# Sequence variants of a minibinder against an archaeal ArsR family regulator

The target was an ArsR family transcriptional regulator from Archaea, possibly a single domain of the protein.

Target sequence: MKEWIWYQYPWTRLEDTTQFIQKMLSDEGKKKKEWSIEEIIEKFKEWYGIDVGKNYYEMAMDLLEKEGFIVKEVHNGKTMYRIKG

Starting minibinder sequence: SRKEKRRIVKKRAKKVAKRFKLDVDIDQAVDTAIDLAEDALKGGMLTSKTYKKAVKKLGVAKDQQQDAMILLKLLVFTYINLANGNYHLIYFLQ

A model of the two together, with the target as the first chain:
């Protein structure tokens, strides 16, 4: 069985996920500045009660880096995200 | 059923609006989100303009309009996936 669409278009899913993560991290990032992808996924599920798919979390974090909201760091092949500000 | 899907969406709306400290009529937000979701299920397009128009109808303060939009998007996602049987994407909030 294939999941055809989130609102009919995959790019909408990515844009929405990016907005959801940014909202969450704008609040949670006041206390915790460095996050693994696993920590982001866990807190996202706690906040919103949904799962957007593993690849969408990573793609959304890439967009947030391009926007200057976070800095991506790689330590021994592990990706970590630092919230700017 | 539609009634059951609405119940799940409303429970989520209450929890998330509380977390956002969002001053919004929960029933109005839920009904707005369901109308948007049903339009999308019929082939309609949900755009930024569509969500902005919907947020204006909720009457939230200007500084809460973005949070209201995020809430609506979450509720639309929830309803659409319940309607399509994609329960693996939905966690039932406590």
């Amino acid at each position: 069985m294939k999941e055809w669409i989130w609102y009919q278009y995959p790019w909408t899913r990515l844009e929405d996920t990016t907005q959801f993560i940014q909202k969450m991290l704008s609040d949670e990032g006041k206390k915790k500045k460095e996050w693994s992808i696993e920590e982001i996924i866990e807190k996202f599920k706690e906040w919103y009660g949904i799962d957007v798919g593993k690849n969408y979390y990573e793609m959304a974090m890439d967009l947030l880096e391009k926007e200057g909201f976070i800095v991506k760091e790689v330590h021994n092949g592990k990706t970590m995200y630092r919230i700017k500000g | 059923s539609r009634k059951e899907k609405r119940r799940i969406v409303k429970k989520r709306a209450k929890k998330v609006a509380k977390r956002f400290k969002l001053d919004v009529d929960i029933d109005q937000a839920v009904d707005t989100a369901i109308d948007l979701a049903e339009d999308a299920l019929k082939g309609g397009m949900l755009t930024s303009k569509t969500y902005k128009k919907a947020v204006k109808k909720l009457g939230v303060a200007k500084d809460q309009q973005q949070d209201a939009m995020i809430l609506l998007k979450l509720l639309v996602f929830t309803y659409i996936n319940l309607a399509n049987g994609n329960y693996h994407l939905i966690y039932f909030l406590q």

All structures and binding effects described here were predicted by computation, and none was measured experimentally.

## 1. N81A

N81A was predicted to be tolerated, and the starting design remained the current lead. In binder helix 4, Asn81 had only grazed target Glu3, and alanine made no persistent contact. The binder shifted and its Phe77 lost target Trp6, suggesting that neither contact was essential.

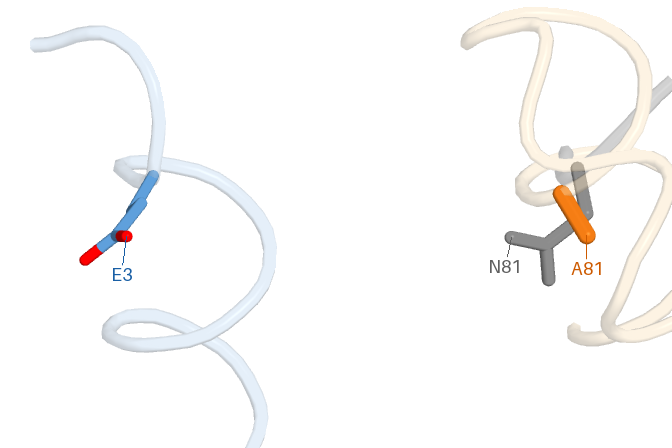
N81A is shown with target Glu3, with the old side chain in gray, the new one in orange and target residues in blue. Only one of the repeated predictions is pictured each time, with dashes for its possible hydrogen bonds; the text counts only contacts that most of the models share.

## 2. T78I, N81A, A83P

Combining T78I, N81A and A83P in helix 4 left predicted affinity essentially unchanged, so the current lead was kept. The more hydrophobic Ile78 rested against target Ile50, which threonine had only brushed, while Ala81 and Pro83 made no lasting contact. As the binder repositioned, its Arg12 exchanged a hydrogen bond to the backbone of target Gly49 for bonds to the backbones of Glu46 and Trp47.

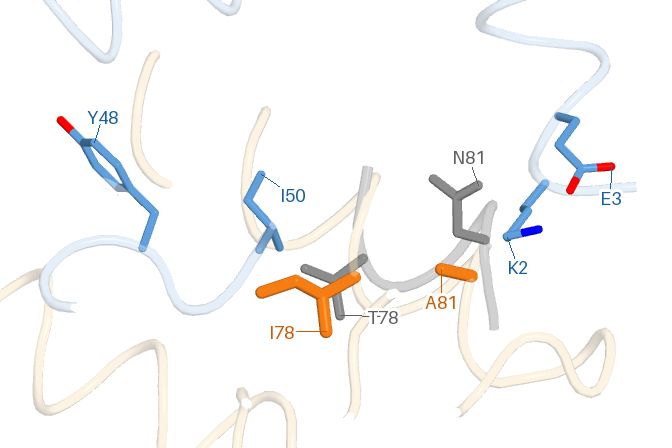
T78I and N81A are shown with target Lys2, Glu3, Tyr48 and Ile50.

## 3. F20Y, D67G, L93E

The variant carrying F20Y, D67G and L93E scored far below the current lead and was discarded. In helix 1, Tyr20 kept the contacts of phenylalanine with target Lys23, Trp47 and Tyr48 and added a hydrogen bond to Tyr48. However, Gly67 in helix 4 could not form the salt bridge to target Lys23, and loop residue Glu93 lost leucine's contact with target Gly49. The binder moved, separating its Lys73 from target Gln19 and Phe20. Losing the charge pair, with a glycine that could also loosen the helix, was a plausible but unisolated cause.

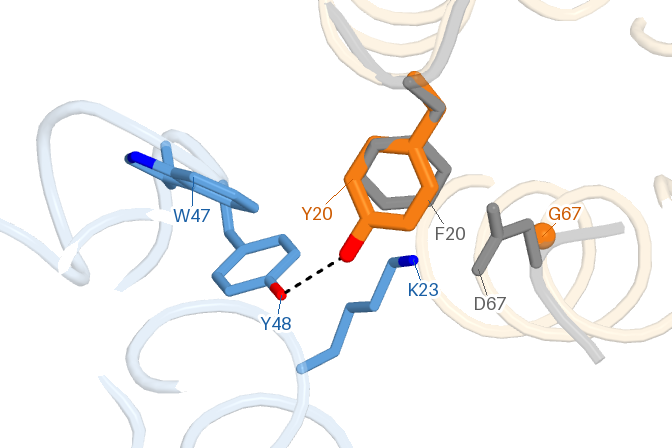
F20Y and D67G are shown with target Lys23, Trp47 and Tyr48.

## 4. L89Q

L89Q had a neutral predicted effect and was not adopted. Binder loop residue Leu89 had lain against target Glu3 and formed a backbone hydrogen bond with Asp51. Glutamine made only glancing contacts with target Trp4, Gly49, Ile50 and Asp51, so the original interactions appeared dispensable.

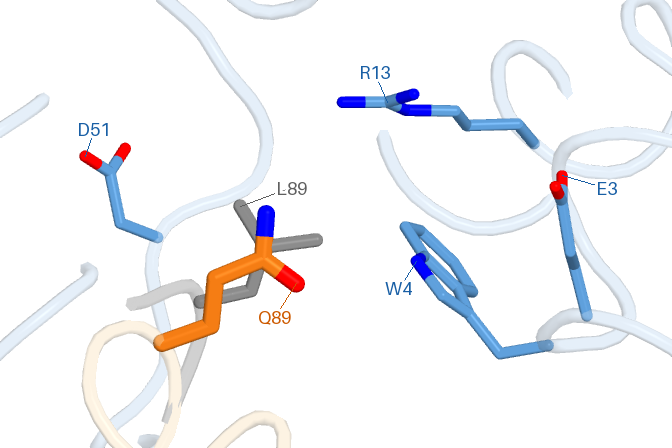
L89Q is shown with target Glu3, Trp4, Arg13 and Asp51.

## 5. I70N, K73V, N81Q

Together, I70N, K73V and N81Q were predicted to impair binding severely, and the variant was dropped. No reliable binding geometry emerged. In the current lead, binder Ile70 contacted target Phe20 and Lys23, while Lys73 lay against Phe20, paired with Asp16 and hydrogen-bonded to Gln19. Asparagine is a poor partner for an aromatic ring, and valine cannot form a salt bridge. These two mutations seemed likelier causes than the peripheral N81Q.

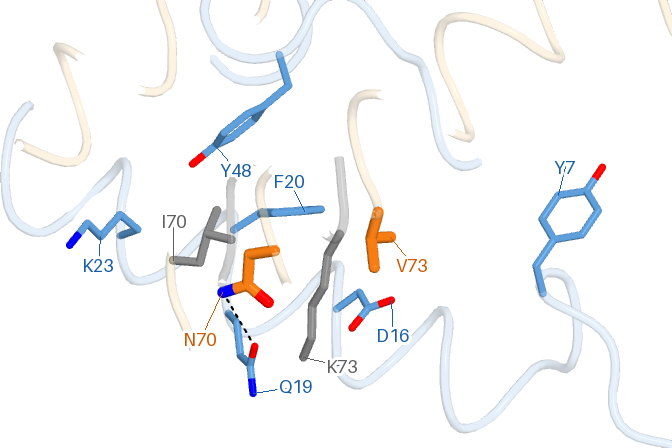
I70N and K73V are shown with target Tyr7, Asp16, Gln19, Phe20, Lys23 and Tyr48.

## 6. A40E

With A40E, the design scored level with the current lead, which was retained. Ala40 in binder helix 2 had no regular target partner. The longer glutamate reached target Ile5, but a charged side chain probably gained little from this nonpolar neighbor.

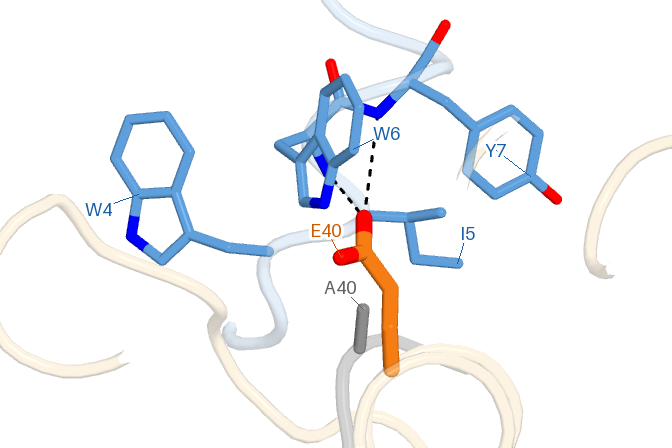
A40E is shown with target Trp4, Ile5, Trp6 and Tyr7.

## 7. D67N, K73N, F77L

For D67N, K73N and F77L together, predicted affinity was much lower, and the mutations were not kept. The complex could not be modelled with confidence. The neutral asparagines removed the charges that had paired helix 4 with target Lys23 and Asp16, and leucine replaced the ring that had met target Trp6 and Ile50. Their individual costs could not be separated.

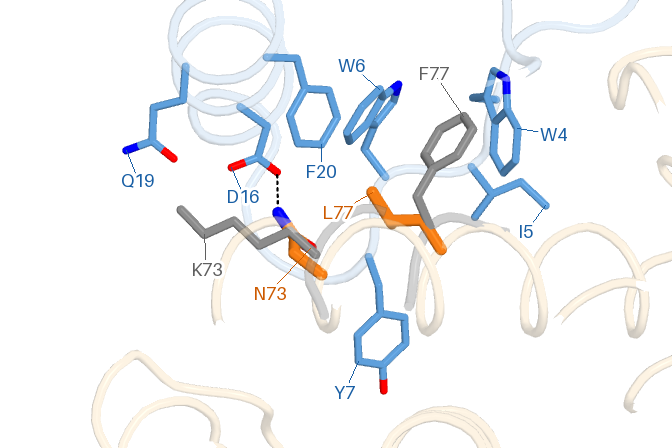
F77L and K73N are shown with target Trp4, Ile5, Trp6, Tyr7, Asp16, Gln19 and Phe20.

## 8. R19E, D67G, L89F

The combination of R19E, D67G and L89F was predicted to be highly damaging and was set aside. The binder's placement was uncertain, so new contacts could not be assigned. R19E reversed the charge of a helix 1 residue that had leaned on target Trp47, and L89F enlarged the loop residue beside target Glu3 and Asp51. As in variants 3 and 7, a large predicted loss accompanied removal of binder Asp67, consistent with a need for its salt bridge to target Lys23.

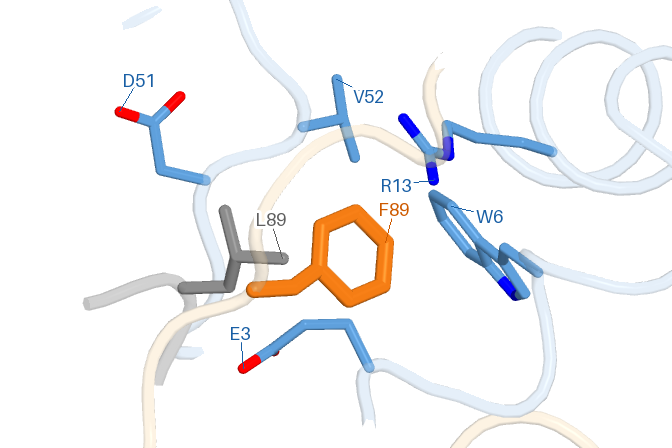
L89F is shown with target Glu3, Trp6, Arg13, Asp51 and Val52.

## 9. F20Q, L74V, F77V

F20Q, L74V and F77V had a strongly negative predicted effect, and the current lead stood. Binder Gln20 no longer engaged target Lys23, Trp47 or Tyr48, and Val77 lost target Trp6 and Ile50. Val74, in helix 4, kept target Tyr48 but traded Ile50 for Phe20, and the binder settled differently. Replacing both rings with polar or small side chains probably left the target's hydrophobic surface poorly covered.

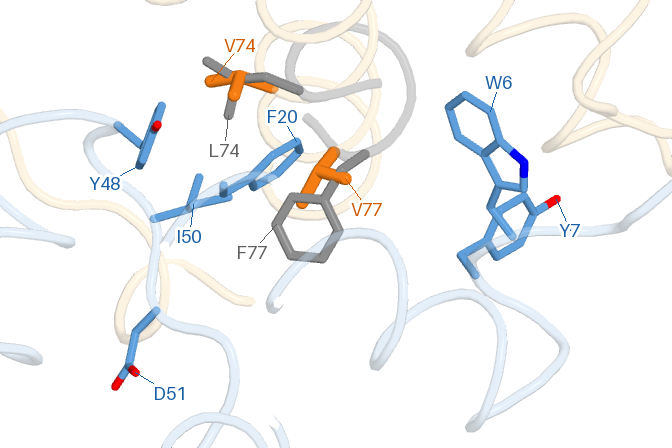
F77V and L74V are shown with target Trp6, Tyr7, Phe20, Tyr48, Ile50 and Asp51.

## 10. F20M, L74I, F77W

At the same positions, F20M, L74I and F77W were predicted to be tolerated, without displacing the current lead. Binder Met20 retained only target Lys23, but Ile74 contacted target Phe20, Tyr48 and Ile50. Trp77 met target Tyr7, Arg13 and Ile50 and hydrogen-bonded to Asp16, while binder Arg19 gained a salt bridge to target Glu46. Comparison with variant 9 suggested that overall hydrophobic bulk mattered more here than exact residue identity.

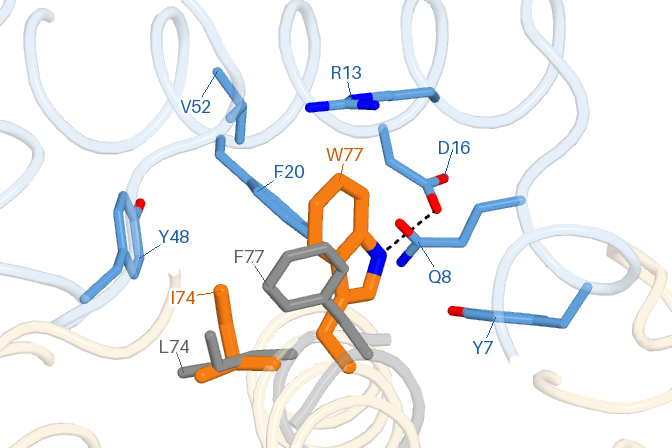
F77W and L74I are shown with target Tyr7, Gln8, Arg13, Asp16, Phe20, Tyr48 and Val52.

## 11. A33G, L74V, Y91A

A33G, L74V and Y91A were jointly predicted to improve binding, and this variant became the current lead. Position 33 in helix 2 stayed outside the interface, and Val74 again exchanged target Ile50 for Phe20 while keeping Tyr48. In the binder loop, Ala91 lost tyrosine's contact with target Asp51 but preserved those with Lys45, Gly49 and Ile50, including the backbone hydrogen bond to Gly49, which needs no large side chain.

Binder Arg19 gained a salt bridge to target Glu46 and binder Ile70 reached target Gln19, whereas binder Arg12 lost its hydrogen bond to target Gly49. Smaller side chains may have eased the fit, although no single mutation could be credited.

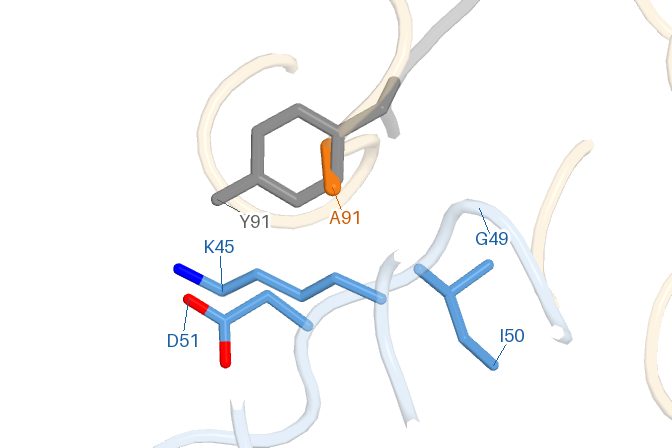
Y91A is shown with target Lys45, Gly49, Ile50 and Asp51.

## 12. I70T

I70T alone lowered predicted affinity and was rejected. Binder Ile70 had spanned target Gln19, Phe20 and Lys23, whereas the smaller, more polar threonine reached only Phe20. The links from binder Arg19 to target Glu46 and from binder Lys73 to target Gln19 also disappeared. In agreement with variant 5, this position appeared to need a sizeable nonpolar side chain.

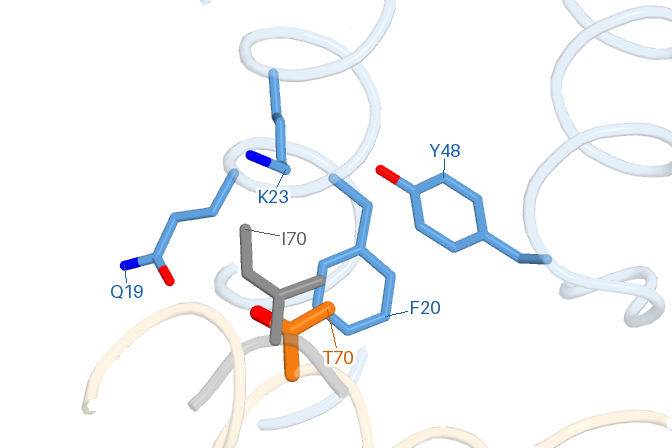
I70T is shown with target Gln19, Phe20, Lys23 and Tyr48.

## 13. M69V, I80T, N81A

With M69V, I80T and N81A in helix 4, the variant scored above the current lead and replaced it. Thr80 contacted target Trp6 where isoleucine had contacted Tyr9. Position 69 remained away from the target, and position 81 only skimmed Trp6 before and after. Binder Val74 gained target Ile50, and binder Phe92 lost target Gly49. These modest rearrangements did not clearly explain the gain, and N81A alone had been neutral in the starting design.

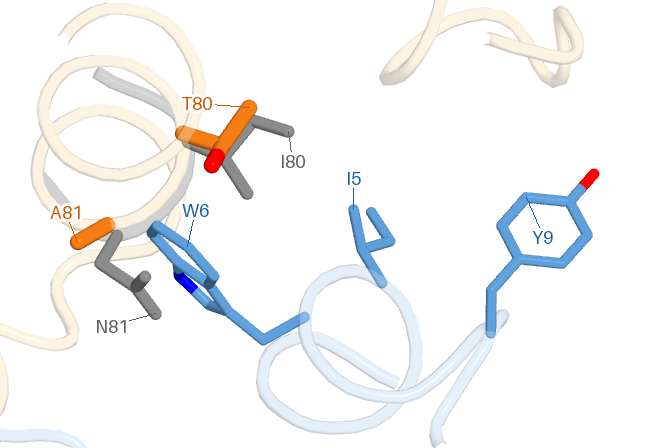
I80T and N81A are shown with target Ile5, Trp6 and Tyr9.

## 14. R12I

The single mutation R12I was predicted to be advantageous and was carried into the current lead. In helix 1, isoleucine lay against target Gly49, as arginine had. The binder adjusted, bringing its Lys15 to target Gly49 and its Val16 to target Tyr48, while its Val74 and Phe77 lost target Ile50 and Trp6, respectively. Arg12 had no longer been hydrogen-bonding to the target, so a compact nonpolar replacement may have let helix 1 sit more snugly without burying an unpaired charge.

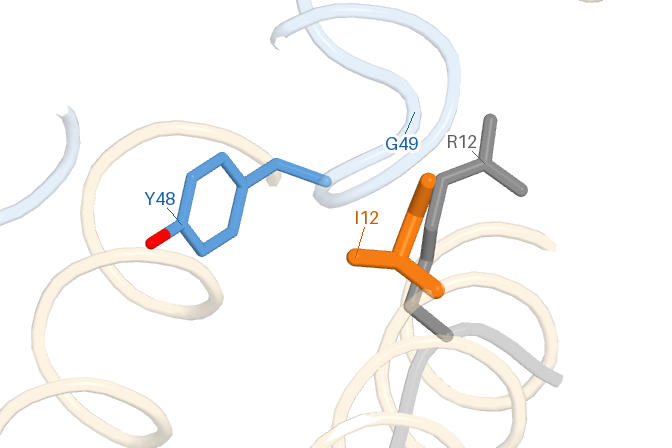
R12I is shown with target Tyr48 and Gly49.

## 15. V30T, V74L, T80I

Introducing V30T, V74L and T80I made no appreciable difference to predicted affinity, and the current lead was unchanged. Position 30 in helix 2 stayed clear of the target. The restored Leu74 added target Ile50 to Phe20 and Tyr48, and position 80 contacted target Tyr9 as either threonine or isoleucine. The tolerated reversions suggested that Val74 and Thr80 were not essential in this background.

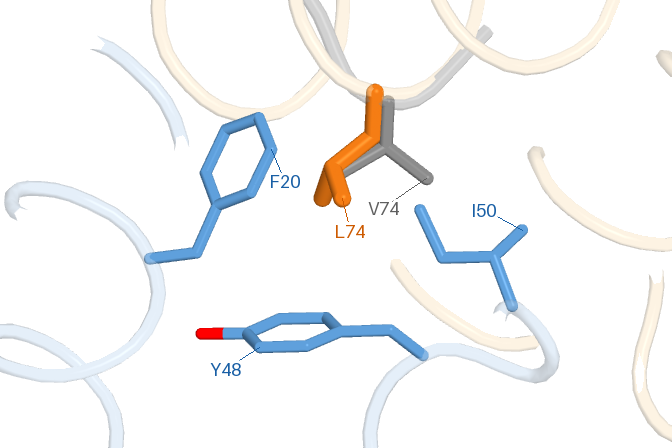
V74L is shown with target Phe20, Tyr48 and Ile50.

## 16. F92H

The predicted effect of F92H was negligible, and it was not retained. Binder loop residue Phe92 had been marginally in contact with target Gly49. His92 formed a backbone hydrogen bond to Gly49, but neighboring Ala91 stopped packing against that residue, possibly offsetting any benefit.

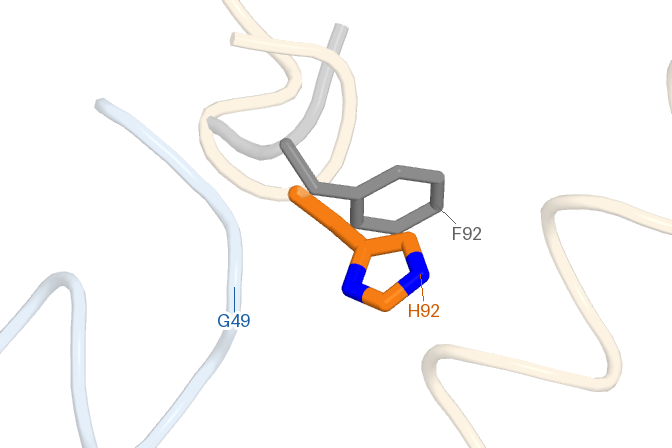
F92H is shown with target Gly49.

## Final design and preferences of the target

The best design was variant 14, carrying R12I, A33G, M69V, L74V, I80T, N81A and Y91A. It scored far above the starting design, and its interface was predicted with confidence.

Final minibinder sequence: SRKEKRRIVKKIAKKVAKRFKLDVDIDQAVDTGIDLAEDALKGGMLTSKTYKKAVKKLGVAKDQQQDAVILLKVLVFTYTALANGNYHLIAFLQ

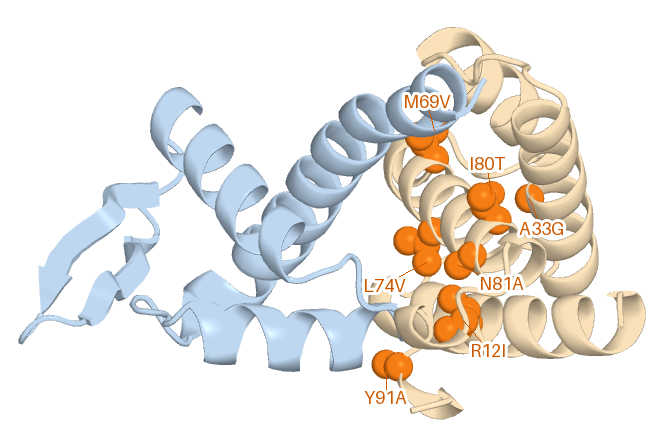
The whole final complex is shown with the target in pale blue, the binder in pale orange and side chains differing from the start as orange spheres.

The predictions favored hydrophobic coverage of target Phe20, Trp47, Tyr48 and Ile50 by binder helices 1 and 4. The clearest single-mutation evidence supported isoleucine over threonine at binder position 70, and isoleucine over arginine at position 12, beside target Gly49. Grouped mutations pointed to a large hydrophobic residue at position 20 and an aromatic ring at 77, while position 74 accepted valine, leucine or isoleucine.

Around this core, the favored design paired binder Asp67, Lys73 and Arg19 with target Lys23, Asp16 and Glu46, respectively. Binder loop residues 89 and 91 held target Asp51 and Gly49 through backbone hydrogen bonds, with alanine sufficient at 91. Positions 40, 81, 89 and 92 each tolerated a substitution without predicted gain.

The predictions argued against a small polar residue at position 70, against shrinking positions 20 and 77 together, and against removing the charges at 67 or 73, although those charges were only ever changed alongside other mutations.